Student: The target is a ferredoxin-like protein from Cyanobacteriota, with this sequence: MSNITQPSNFPIIDQPSSSRCVRVCQNRTCKKQGAAKVFAAFTALPIPDVTVTASSCLGQCGNGPMVLVLPDMVWYSGVKPHEVSLLIENHLLGGQRVKQMLYYRFHPQK

The starting minibinder is: SGMSEEEEMEQMMILMTYQSAMDDMEDEIEEMSPARLRYAIRILRIAYRLFRARLRGRFARRAYRIYRRVYRRLVAALRR

Tutor: All the structures and binding effects we discuss are computed, and none is measured.

Student: What does M to I at binder position 13 do?

Tutor: Predicted binding is reduced. M13, on the binder's first helix, rests against the target's W75 and F106, whereas the mutant cannot be placed reliably on the target. Isoleucine is also hydrophobic, but shorter and branched near the backbone, so reach and shape probably matter here. The starting design remains the current lead.

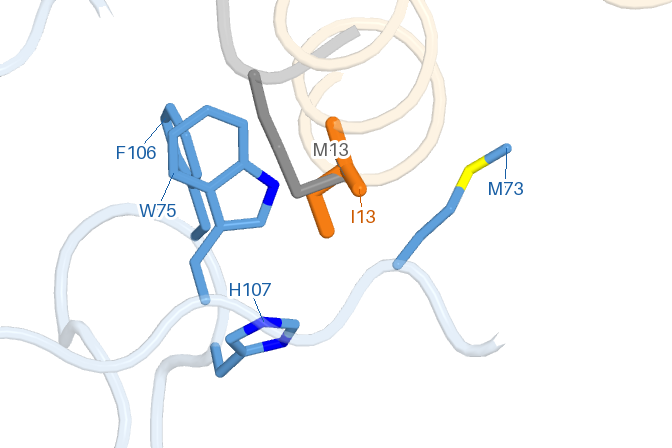
M to I at position 13 beside target W75 and F106, with the old side chain gray, the new one orange and target residues blue. Here and below, any dashes link polar atoms that lie close in one sampled model; the description keeps to bonds found in a majority of the models.

Student: What about M to A at position 13, with E to N at position 28?

Tutor: The pair is predicted to be damaging, and its pose is uncertain. Alanine removes most of the side chain that meets the target's W75 and F106, while E28 only grazes target F10. I suspect position 13, though the two effects cannot be separated.

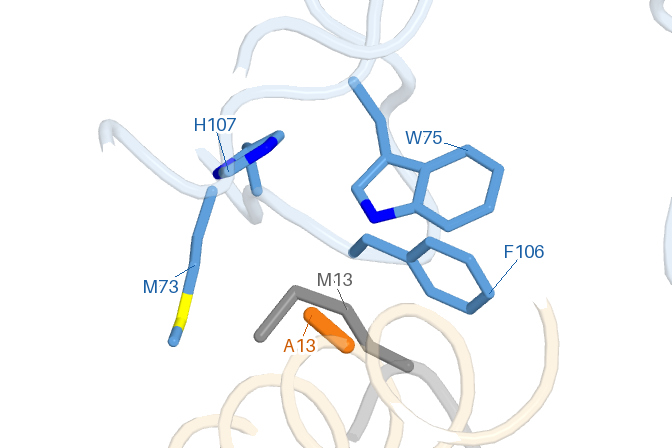
M to A at position 13, with target M73, W75 and F106.

Student: And E to R at position 28?

Tutor: Predicted binding is improved, so this mutant becomes the current lead. The pose shifts, and position 28, on the first helix, trades a glancing contact with target F10 for one with T53. Binder Y39 loses target F10, and binder F51 loses target I12. These contacts don't explain the gain.

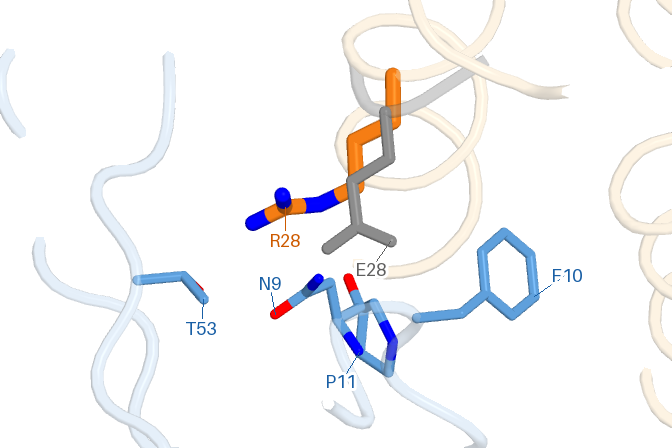
E to R at position 28, with target F10, P11 and T53.

Student: How does M to T at position 16 fare with T to V at position 17?

Tutor: Predicted binding is greatly reduced, with no dependable pose. In the current lead, M16 lies against the target's W75 and F106, while T17 touches M73 and hydrogen-bonds to W75. Threonine lacks methionine's reach, and valine resembles threonine but has no hydroxyl for hydrogen bonding. Either loss could be responsible.

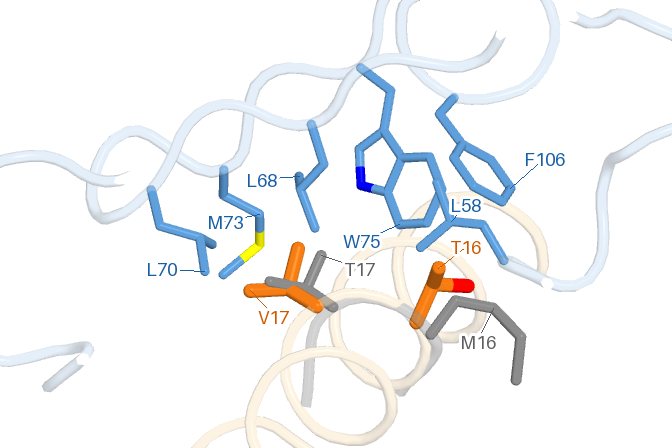
M to T at position 16 and T to V at position 17, laid onto the earlier pose near target M73, W75 and F106.

Student: What of E to Q at position 6 and M to K at position 16?

Tutor: Together they are predicted to be damaging. Position 6 loses a faint contact with target K110. K16 still lies against the target's W75 and F106, as its long carbon chain allows, but brings a charge to a hydrophobic patch, which may cost something. Binder R36 gains a salt bridge to target D14, and binder M13 loses the contact it makes with target M73 in the current lead.

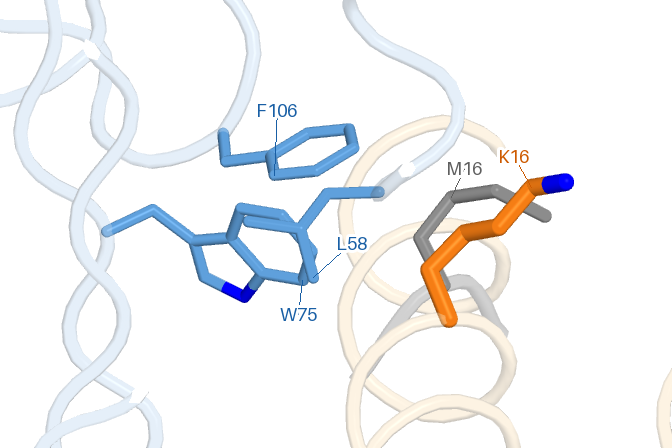
M to K at position 16, with target L58, W75 and F106.

Student: What happens with I to A at position 14?

Tutor: It reduces predicted binding. I14 sits against target M73, which alanine only just reaches. The pose shifts, with binder L50 gaining target P11 and binder M13 losing M73. Thinner hydrophobic cover over M73 is a plausible cause.

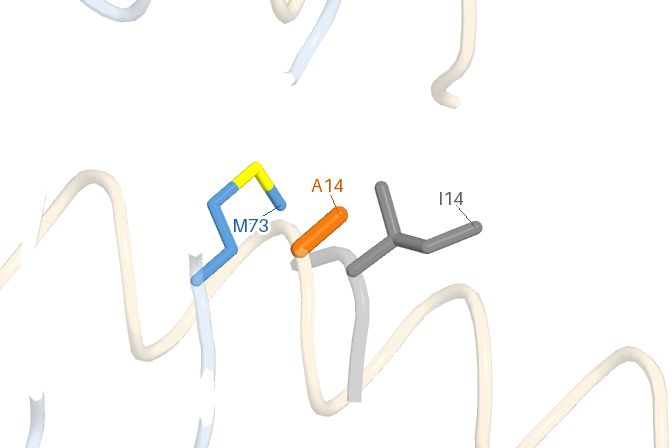
I to A at position 14, with target M73.

Student: Suppose we combine M to V at position 22, D to E at position 24 and R to F at position 28?

Tutor: That is predicted to be severely damaging, and the binder's placement becomes unreliable. In the current lead, D24 lies against target R23 and forms a salt bridge with it, while M22 and R28 merely brush the target's I13 and T53. Glutamate keeps the charge but holds it farther out, which might spoil the bridge. No single mutation can be blamed.

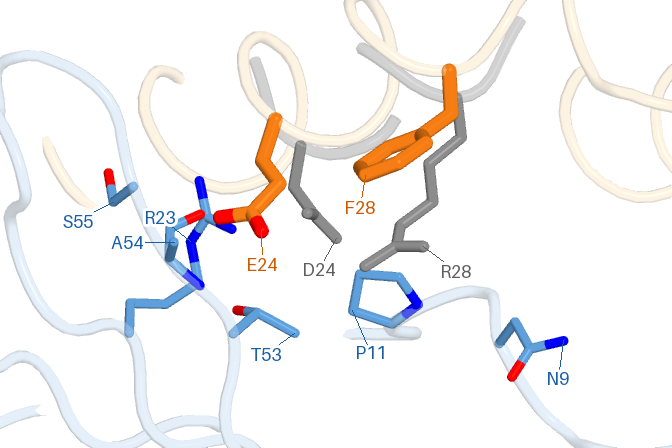
D to E at position 24 and R to F at position 28, laid onto the earlier pose near target P11, R23 and T53.

Student: And R to T at position 28 alone?

Tutor: Predicted binding is sharply reduced, and no trustworthy pose emerges. R28's light touch on target T53 doesn't account for so large an effect. Threonine favors helices less than arginine does, but that explanation is only a guess.

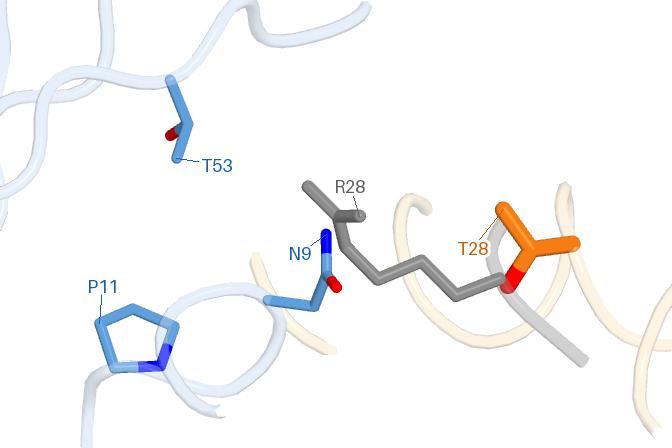
R to T at position 28, with target N9, P11 and T53.

Student: What about M to D at position 16, with F to Y at position 51?

Tutor: This mutant has far lower predicted binding and an uncertain pose. Aspartate puts a short, charged side chain where methionine covers the target's W75 and F106. F51, on the binder's second helix, meets target M73, and tyrosine keeps its ring. Position 16 seems the likelier culprit.

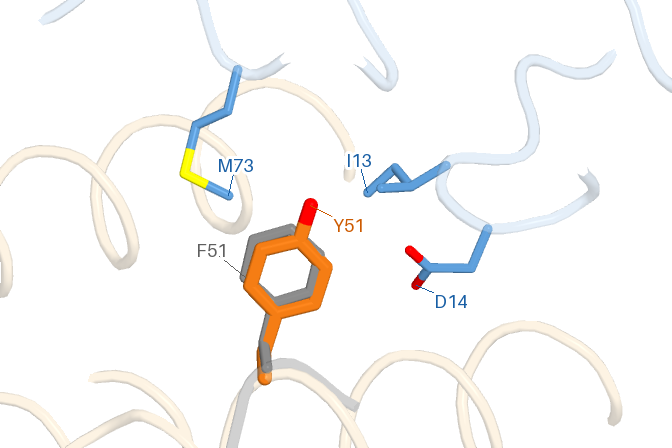
F to Y at position 51, laid onto the earlier pose near target I13, D14 and M73.

Student: How about M to A at position 12?

Tutor: This is predicted to be highly damaging. M12 leans on target F106, and with alanine the complex has no reliable arrangement. A methyl group presumably cannot reach that ring, which suggests this one contact is an important anchor.

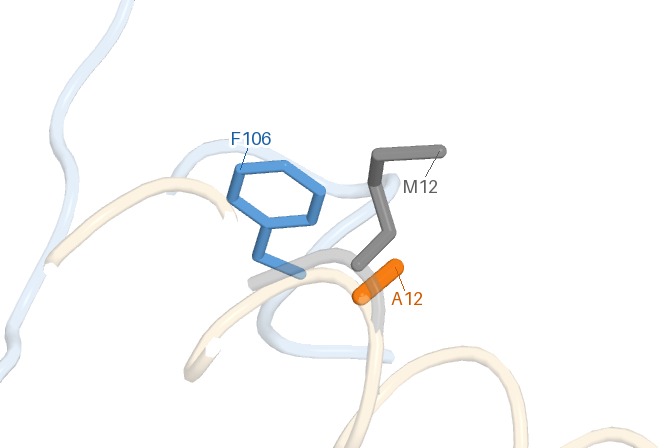
M to A at position 12, with target F106.

Student: What do M to Y at position 16 and D to L at position 24 do?

Tutor: Predicted binding is greatly improved, making this the current lead. The pose shifts. Y16 keeps target W75 and exchanges F106 for the loop residues G59 and Q60. L24 gives up the salt bridge but still lies against target R23, and adds C21 and T53 on the strands. A broad ring and a hydrophobic side chain probably cover these surfaces better, although the credit belongs to the pair.

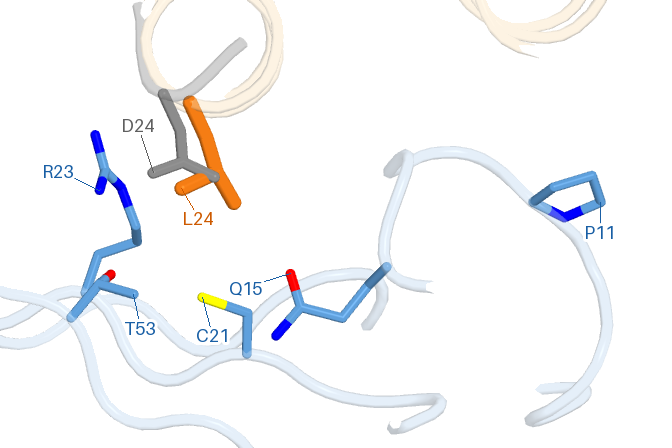
D to L at position 24, with target C21, R23 and T53.

Student: What about M to E at position 12, T to R at position 17 and R to Y at position 54?

Tutor: The combination is predicted to be very damaging, leaving the pose unresolved. Glutamate brings charge to the hydrophobic contact with target F106. Arginine is much bulkier than T17, which fits against target M73 and hydrogen-bonds to W75. R54 only skims the target's I4 and M73, so the first two mutations look more suspect.

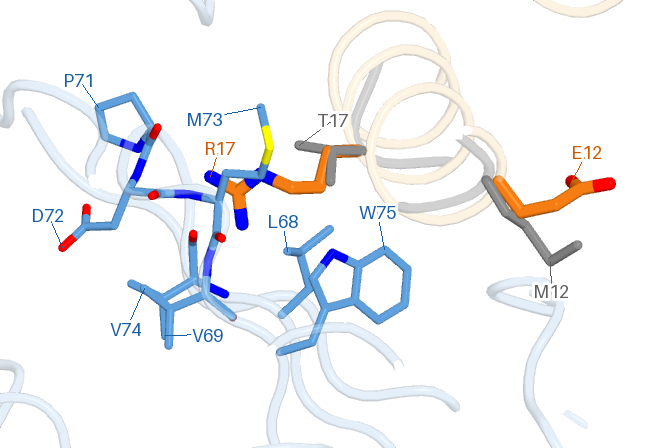
T to R at position 17 and M to E at position 12, laid onto the earlier pose near target L68, M73 and W75.

Student: And T to I at position 17, R to H at position 28 and A to N at position 40?

Tutor: Predicted binding is much reduced, with no convincing pose. In the current lead, R28 brushes the target's D14 and T53, and A40 brushes D14. Isoleucine cannot make T17's hydrogen bond to target W75. Valine, arginine and isoleucine at position 17 all accompany large losses, which suggests the small hydroxyl side chain matters, but none appears alone.

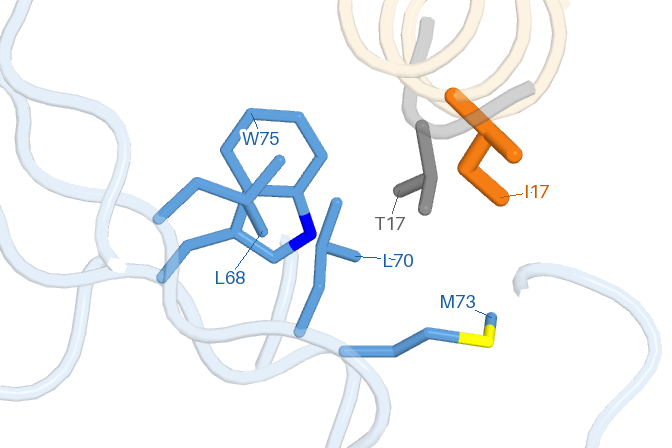
T to I at position 17, with target L68, M73 and W75.

Student: What happens with R to E at position 28, L to R at position 50 and F to Y at position 51?

Tutor: They are predicted to be advantageous, and this mutant becomes the current lead. E28, the starting residue restored, grazes target F10. Position 50 leaves F10 and lightly meets the target's I13 and D14, while Y51 keeps M73. As the pose shifts, binder T17, A21 and M25 gain the target's L68, I12 and F10, respectively. The benefit may come from this reseating of the first helix, but no one mutation can claim it.

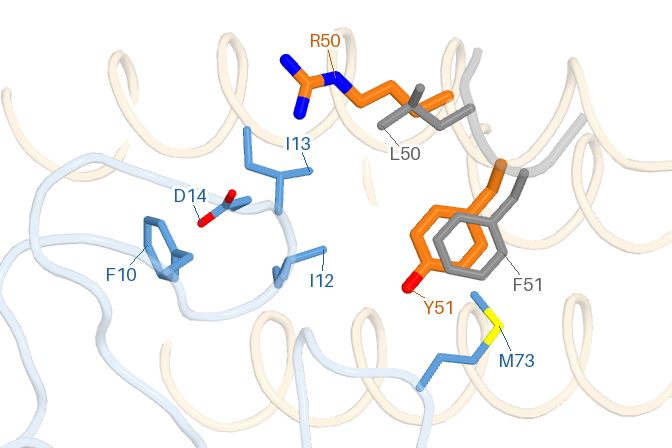
F to Y at position 51 and L to R at position 50, with target F10, I13, D14 and M73.

Student: How does R to F at position 54 fare?

Tutor: Predicted binding is reduced. Where R54 hardly reaches target M73, phenylalanine settles against the target's I4 and F10. However, binder A21 and I46 lose the target's I12 and I13, and binder R36 loses a hydrogen bond to the backbone of target S8. The new contacts apparently don't repay those losses.

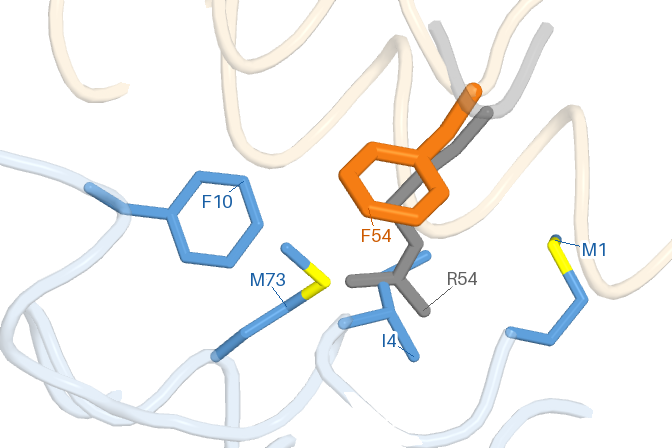
R to F at position 54, with target I4, F10 and M73.

Student: What about E to S at position 28?

Tutor: It is tolerated, with predicted binding essentially unchanged, and the current lead keeps E28. Serine contacts target Q6 instead of grazing F10, and binder A47 gains target I12. Contacts alone don't explain why position 28 responds so unevenly across these mutants.

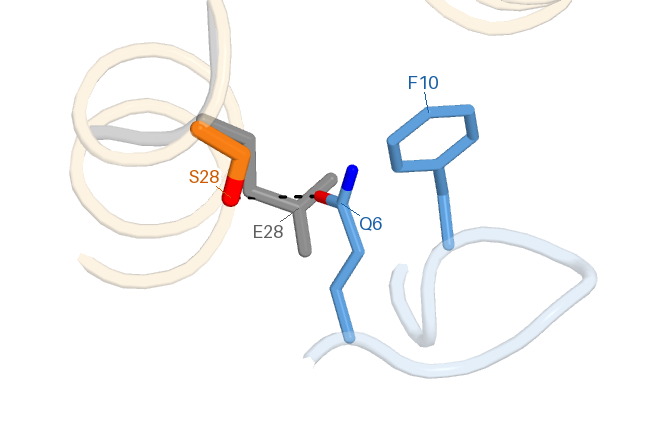
E to S at position 28, with target Q6 and F10.

Student: And M to Q at position 13?

Tutor: That is predicted to be damaging. Glutamine keeps the target's M73 and F106 and hydrogen-bonds to the M73 backbone, while binder A47 gains target I12. But Q13 loses target W75. Taken with isoleucine and alanine, this suggests the position needs both length and hydrophobicity.

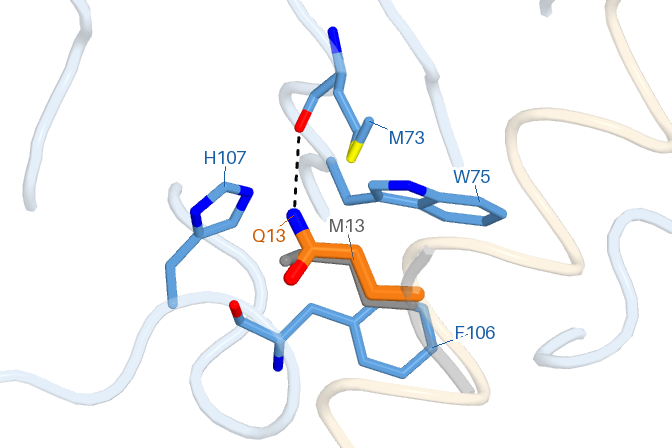
M to Q at position 13, with target M73, W75 and F106.

Student: Which design comes out best overall?

Tutor: The current lead, with a confidently modelled interface and greatly improved predicted binding over the start. It carries M to Y at position 16, D to L at position 24, L to R at position 50 and F to Y at position 51.

Its sequence is: SGMSEEEEMEQMMILYTYQSAMDLMEDEIEEMSPARLRYAIRILRIAYRRYRARLRGRFARRAYRIYRRVYRRLVAALRR

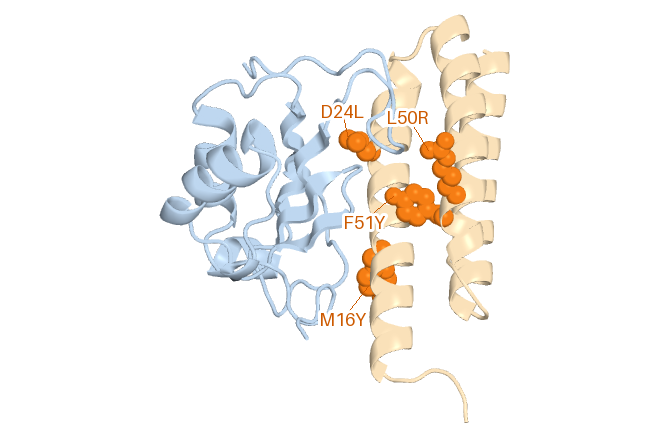
The final complex, with the target pale blue, the binder pale orange and side chains that differ from the start as orange spheres.

Student: So what does this target want from a binder?

Tutor: The predictions favor broad hydrophobic cover with a few well-placed hydrogen bonds. On the binder's first helix, they favor methionine at positions 12 and 13, over target F106 and the neighboring M73 and W75, and more bulk than alanine at position 14. They favor Y16, against target G59, Q60 and W75, together with L24, against P11, C21, R23 and T53. Binder T17 and S20 supply small hydroxyl side chains that hydrogen-bond to target W75 and R23.

In the final model, target F10 is surrounded by binder M25, M32, R36, Y39, A40 and I43. Binder A21, M22 and I46 cover the nearby I12 and I13, and the ring of binder Y51 meets target M73. These are modelled contacts, most never probed singly.

The predictions argue against shortening or adding polarity at binder positions 12 and 13 and, from combined mutations only, against small or charged residues at 16 or replacing T17. They also disfavor adding a contact, as phenylalanine does at 54, at the expense of the existing hold on the target's loop from S8 to I13.